# Shaping a minibinder for ORF116

Our target is uncharacterized protein ORF116 from Acidianus filamentous virus 1.

Target sequence: MGSYLLNGFSPAMLASGHSVVFFNQIPDVMLCGALTSDELVNAIGHKSTINLINRICQTNLKENRIQVMLQDGDEAFIVVVTERLEEGKVLSDEEITKMFEDGKIKIYYARVHSVV

Starting binder: DYYEGIVLVVIRLGDNYIVVSLTPTLPKDAKDPSRLDGKPTNVVVSIVDKNGNVLSQRITTIRAKSDEEALEKMVRIARAVLQ

Computed backbone of the complex, before any changes:
Amino acid sequence: MGSYLLNGFSPAMLASGHSVVFFNQIPDVMLCGALTSDELVNAIGHKSTINLINRICQTNLKENRIQVMLQDGDEAFIVVVTERLEEGKVLSDEEITKMFEDGKIKIYYARVHSVV
Amino acid sequence: DYYEGIVLVVIRLGDNYIVVSLTPTLPKDAKDPSRLDGKPTNVVVSIVDKNGNVLSQRITTIRAKSDEEALEKMVRIARAVLQ
């Protein structure tokens, strides 16, 4: 069983040809809690997304562009940002809160099950 | 905060994927959009290529009182596309 940090999801990421994926939108505190674990594998290669996560969760993640194949029983935390951020821009807490309120940042928890 | 759950049934079809997803019938301001209690719920049936492009898409409606019932109906819908 693996745990991954992702910036997107595609059916091509599923190792099994027959899968059920349960997604739940989760608050940032759950993502930040998950990031305290050594077992969460970062697979986000976009520096702007990594910088945003580091700002939200006060972490020191580095971008890590790797290809992930999700197996039966795997889980993922998926951070979706729909607004372009200028490199080097420092967002205030109020700006981050507004981005969440406007739906410009969404965080999902996914669980993968292979089926027959 | 979070307001909705999404369930996907994915079946590989050659170089493409059949994707059946359960989405809320209401906007995200619905009080409990992930709760199934027999109300009509939208199911989106998509054919997606290996690059994520949506080749076709249609919407149908199911009624379910549990996640297990909804999943069974979604799997049946996905299998019907395989015919």

Every structure and binding effect here is computed rather than measured, and may be mistaken.

## The binder's first strand

Our first candidate makes three mutations in the starting binder, Gly5→Met, Val7→Tyr and Val10→Gln, and is predicted to impair binding severely. Beforehand, Gly5 grazes target Phe23 and Asn24, Val7 rests on target Phe22, and Val10 lies against target Leu14 while pairing backbones with target Ser19. Afterward, the binder cannot be placed reliably. Crowding or a polar group beside leucine could be responsible. The starting binder remains the template, meaning the best design so far, on which each candidate is built.

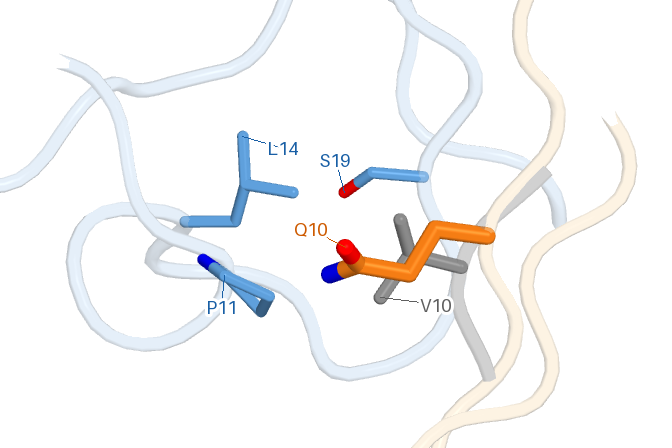
Val10→Gln is shown near target Pro11, Leu14 and Ser19, with the old side chain gray, the new one orange and the target's residues blue. Only one of the repeated predictions is pictured each time, with dashes for its possible hydrogen bonds; the discussion ignores those that don't recur across predictions.

Next, Val9→Leu with Lys28→Tyr is predicted to impair binding. Either side chain at binder position 9 only brushes target Ser19 and Val20, and loop position 28 has no lasting contact. Binder Tyr3 and Glu4 actually gain contacts, so the interface doesn't explain the decline.

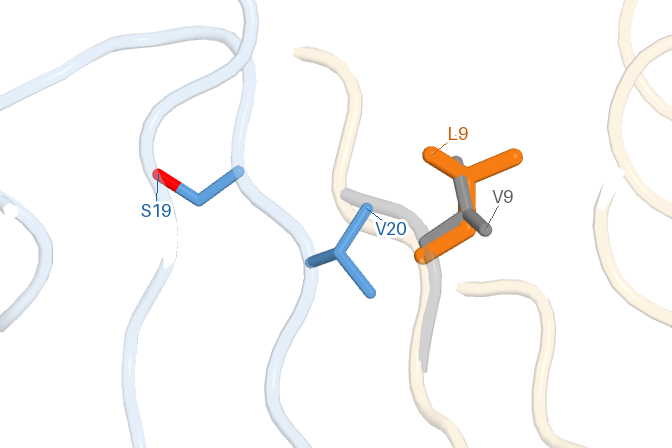
Val9→Leu sits beside target Ser19 and Val20.

What about Ile6→Trp, Tyr17→Val and Lys50→Gln? Together they are predicted to impair binding greatly. In the template, Ile6 pairs backbones with target Phe23, Tyr17 on the second strand covers target Pro11 and Ala12, and loop residue Lys50 skims that alanine. The candidate has no dependable pose. Perhaps tryptophan is too bulky, or valine too short to replace the ring.

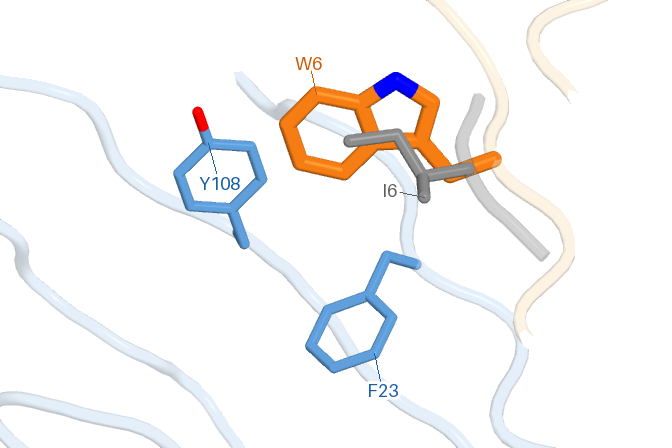
Ile6→Trp appears with target Phe23 and Tyr108.

Pairing Ile6→Met with Arg79→Val is predicted to impair binding. Methionine keeps the backbone hydrogen bond to target Phe23 and adds packing against it, while binder helix position 79 gives up a faint touch on target Val116. One possible cost is that methionine favors a strand less than isoleucine does.

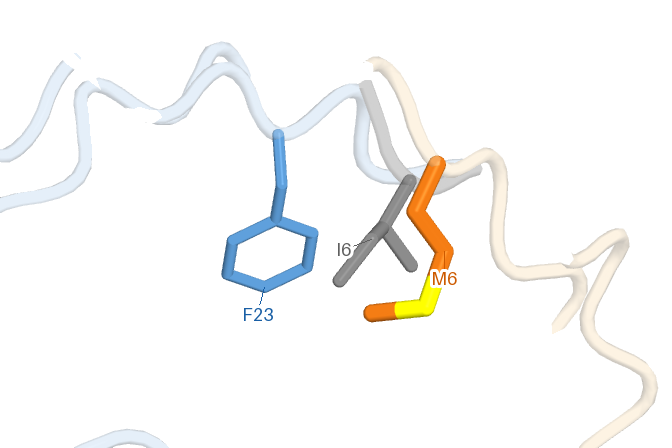
Ile6→Met lies next to target Phe23.

With Val10→Ile and Lys28→Glu, predicted binding is about unchanged. The larger isoleucine retains valine's contacts and reaches target Phe9, while binder position 28 stays off the interface. Binder Tyr17 loses target Ala12, so gains and losses may cancel. We keep the starting template.

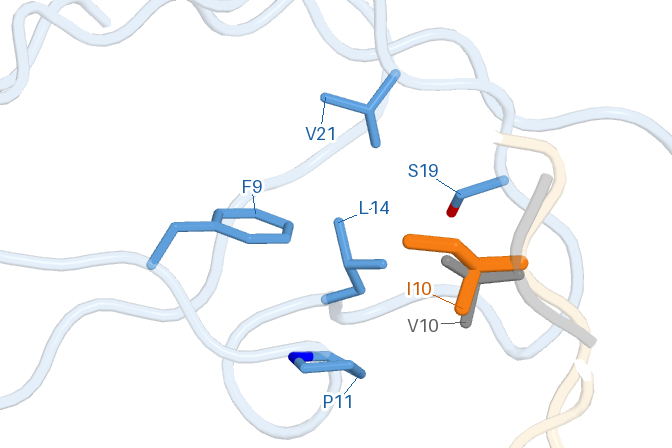
Val10→Ile is seen among target Phe9, Pro11, Leu14, Ser19 and Val21.

Now take Asp1→Tyr with Ile11→His, a pair predicted to impair binding. Asp1, at the binder's tip, has no stable partner, whereas Ile11 leans on target His18. Polar histidine may replace that nonpolar contact poorly, but the new placement is too uncertain to tell.

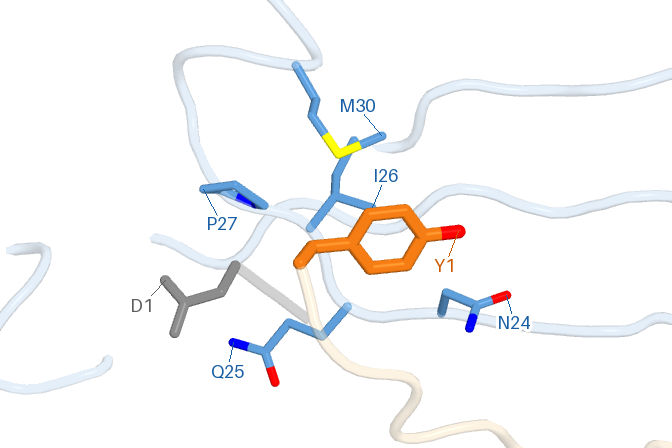
Asp1→Tyr is shown near target Asn24 through Pro27 and Met30, with the old binder laid onto the new pose.

## The flanks of the strand pair

The next candidate combines Pro24→Tyr and Gly52→Asp, and is predicted to improve binding greatly. Neither original residue has a steady hold on the target. Now Tyr24, on the binder's second strand, hydrogen-bonds to target Asn24, and Asp52, in a binder loop, hydrogen-bonds to target Ser10. Binder Tyr3 and Glu4 also engage target Gln25, and binder Ile6 settles against target Phe23.

The chemistry makes sense: a hydroxyl suits an amide, and a carboxylate suits serine. Removing proline may also steady the strand. We can't divide the credit, and both mutations enter the template.

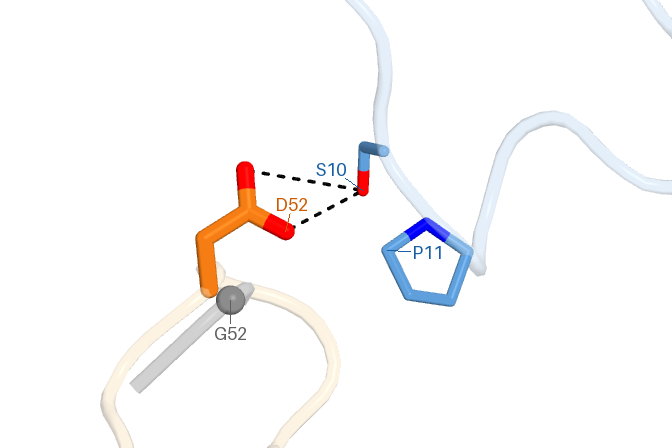
Gly52→Asp is drawn with target Ser10 and Pro11.

## The nonpolar patch and target His18

On this template, Leu8→Gln, Val10→Ile and Ile59→Val leave predicted binding much the same. Gln8 keeps leucine's backbone bond to target Val21 and its packing against target Phe23, but loses target Phe9. Ile10 picks up that ring and target Pro11, possibly compensating. Binder position 59, on the fourth strand, stays out of contact. We carry none forward.

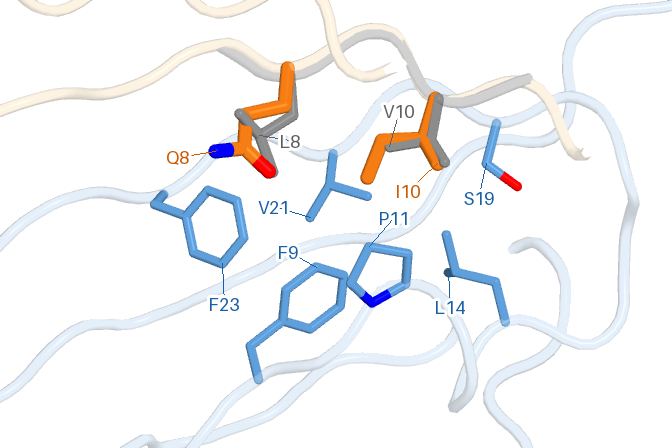
Val10→Ile and Leu8→Gln appear with target Phe9, Pro11, Leu14, Val21 and Phe23.

Combining Val7→Ile, Val10→Ile and Ile11→Phe is predicted to be roughly neutral. Binder positions 7 and 11 still meet target Phe22 and His18, respectively. Ile10 again broadens its packing, and binder Arg12 gains hydrogen bonds to the backbone of target Leu14 and Ala15. Notice that extra contacts need not make a better design; the template stands.

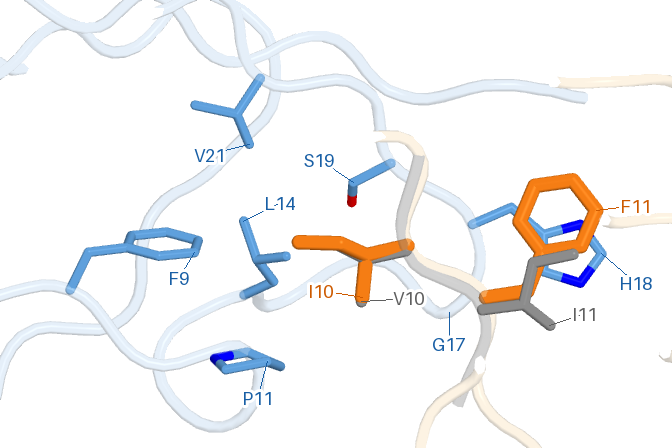
Val10→Ile and Ile11→Phe are shown near target Phe9, Pro11, Leu14 and His18.

Ile11→Phe with Val75→Ile is predicted to improve binding slightly. Phe11 keeps the contact with target His18, offering a flat aromatic face that may suit histidine's ring. On the binder's helix, position 75 trades packing against target Val116 for light touches on target Val20 and Val115. Since Phe11 also appears in the preceding neutral candidate, any benefit may depend on its company. Both mutations join the template.

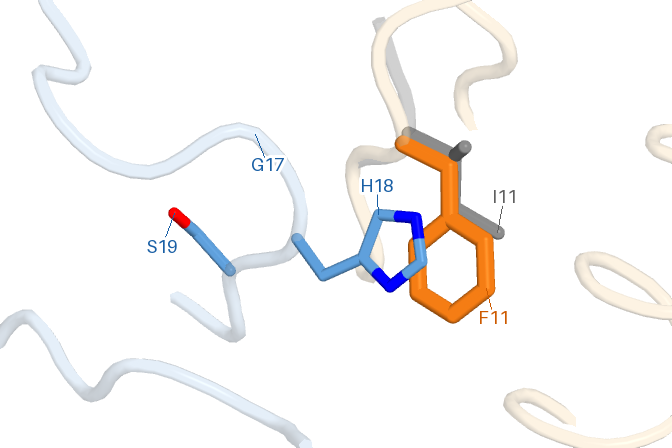
Ile11→Phe sits alongside target Gly17, His18 and Ser19.

## The ends of the interface

Consider Tyr17→Phe, Leu26→Tyr and Leu82→Glu, which are predicted to improve binding a little. Phe17 covers target Pro11 and Ala12 just as tyrosine does. Tyr26, replacing a second-strand residue with no steady partner, hydrogen-bonds to target Asn24 and the backbone of target Gln25. On the binder's helix, Glu82 turns a glancing contact with target His18 into a hydrogen bond. Binder Glu4 loses some packing and its salt bridge to target Lys106, perhaps limiting the gain. The template takes all three.

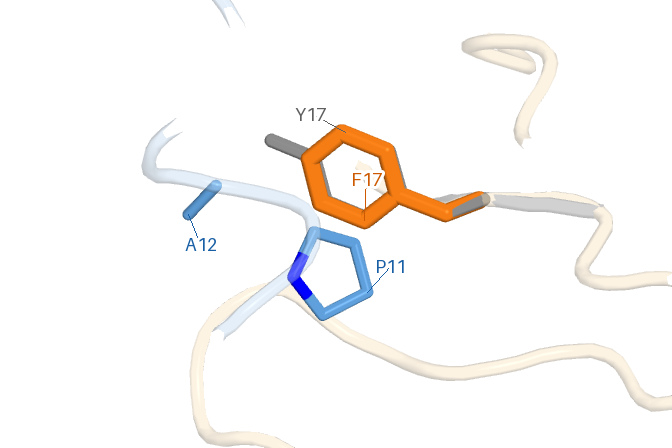
Tyr17→Phe is pictured with target Pro11 and Ala12.

Tyr3→Arg with the reversal Phe17→Tyr makes little predicted difference. Arginine's long side chain preserves the first strand's packing against target Gln25 and Pro27. Either ring at binder position 17 meets target Pro11 and Ala12, suggesting the hydroxyl matters little. The template holds.

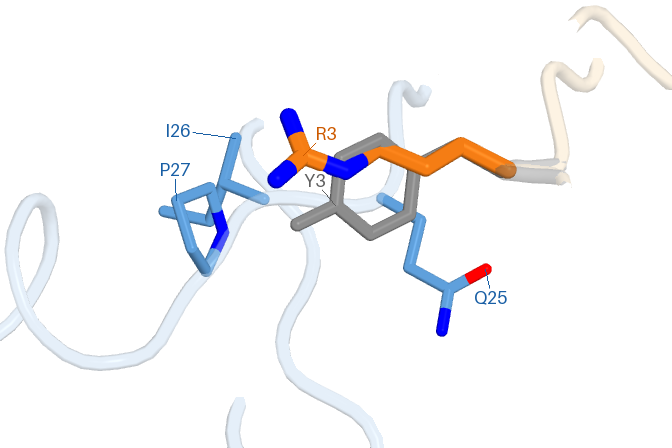
Tyr3→Arg lies by target Gln25, Ile26 and Pro27.

Putting Glu4→Asn together with Phe11→Gln is predicted to impair binding slightly. The shorter Asn4 keeps its backbone bonds to target Gln25 but loses the hydrogen bond to target Tyr108. Gln11 still touches target His18, although binder Glu82 no longer bonds to it, and binder Tyr26 releases target Asn24. Either mutation could be responsible, and we keep neither.

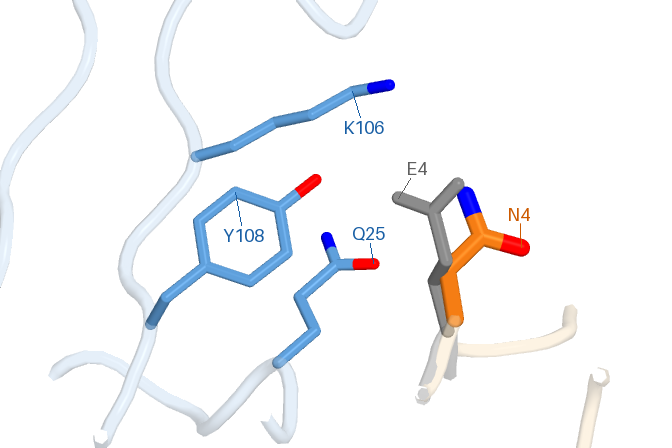
Glu4→Asn is shown with target Gln25, Lys106 and Tyr108.

## The binder's helix and sheet

For Ser46→Ala and Val81→Glu, the prediction is essentially unchanged binding. These positions, on the binder's third strand and helix, make no sustained target contact before or after, which fits the result. Binder Ile75 slips off target Val115 at no evident cost. Neither mutation is retained.

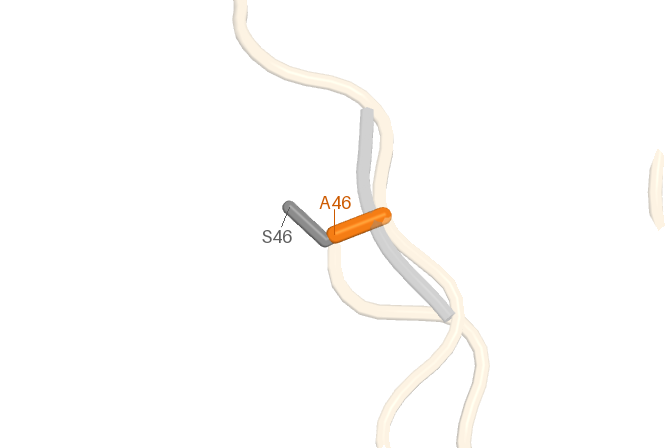
Ser46→Ala is shown with no target residue close enough to draw.

Ile75→Leu plus Glu82→Leu is predicted to leave binding about level. Leu75 only grazes target Val115, where isoleucine packs, and Leu82 cannot hydrogen-bond to target His18 as glutamate does. Binder Tyr24 and Tyr26 lose hydrogen bonding too, so these particular contacts seem dispensable. The template stays.

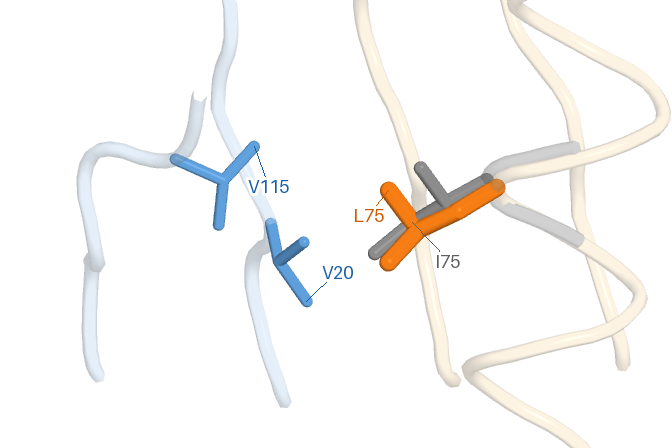
Ile75→Leu appears beside target Val20 and Val115.

Tyr3→Leu with Val10→Ile has no clear effect on predicted binding. Leu3 holds target Gln25 but loses target Pro27, Ile10 adds target Phe9, and binder Tyr26 loses its hydrogen bonds to the target. These changes may offset one another, and we adopt neither mutation.

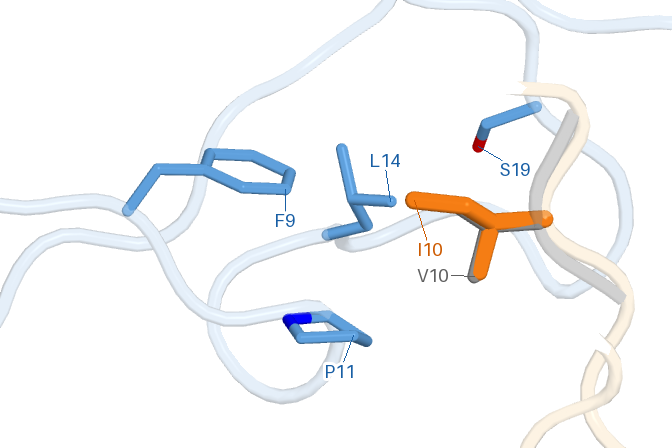
Val10→Ile is drawn among target Phe9, Pro11, Leu14 and Ser19.

## The whole interface

The best design overall carries Ile11→Phe, Tyr17→Phe, Pro24→Tyr, Leu26→Tyr, Gly52→Asp, Val75→Ile and Leu82→Glu. Together they are predicted to improve binding greatly over the start, with a confidently modelled interface.

Final binder: DYYEGIVLVVFRLGDNFIVVSLTYTYPKDAKDPSRLDGKPTNVVVSIVDKNDNVLSQRITTIRAKSDEEALEKMIRIARAVEQ

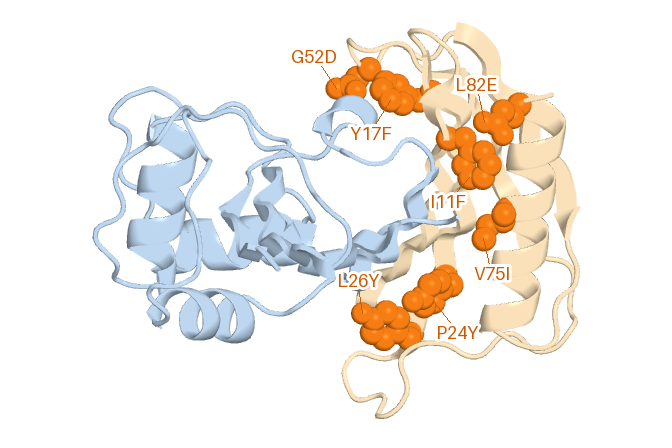
The final complex shows the target in pale blue and the binder in pale orange, with side chains that differ from the start as orange spheres.

So what does this target want? The predictions favor a binder strand whose positions 4, 6, 8, 10 and 12 pair backbones with target Gln25, Phe23, Val21, Ser19 and Gly17. Its middle suits modest nonpolar side chains: isoleucine at 6, and valine or isoleucine at 7 and 10. They also favor binder Phe11 against target His18, binder Glu4 toward target Tyr108, and an aromatic ring at binder position 17 over target Pro11 and Ala12.

On the flanks they favor polar partners, above all the combination of binder Tyr24 and Asp52, facing target Asn24 and Ser10. Binder Tyr26 and Glu82 accompany a smaller gain, and binder positions 3, 75 and 82 tolerate alternatives.

The warnings are tentative, because each comes from combined mutations. In the binder's first strand, the predictions lean against longer or bulkier residues at 5, 6 and 9, tyrosine at 7, and polar replacements at 10 and 11.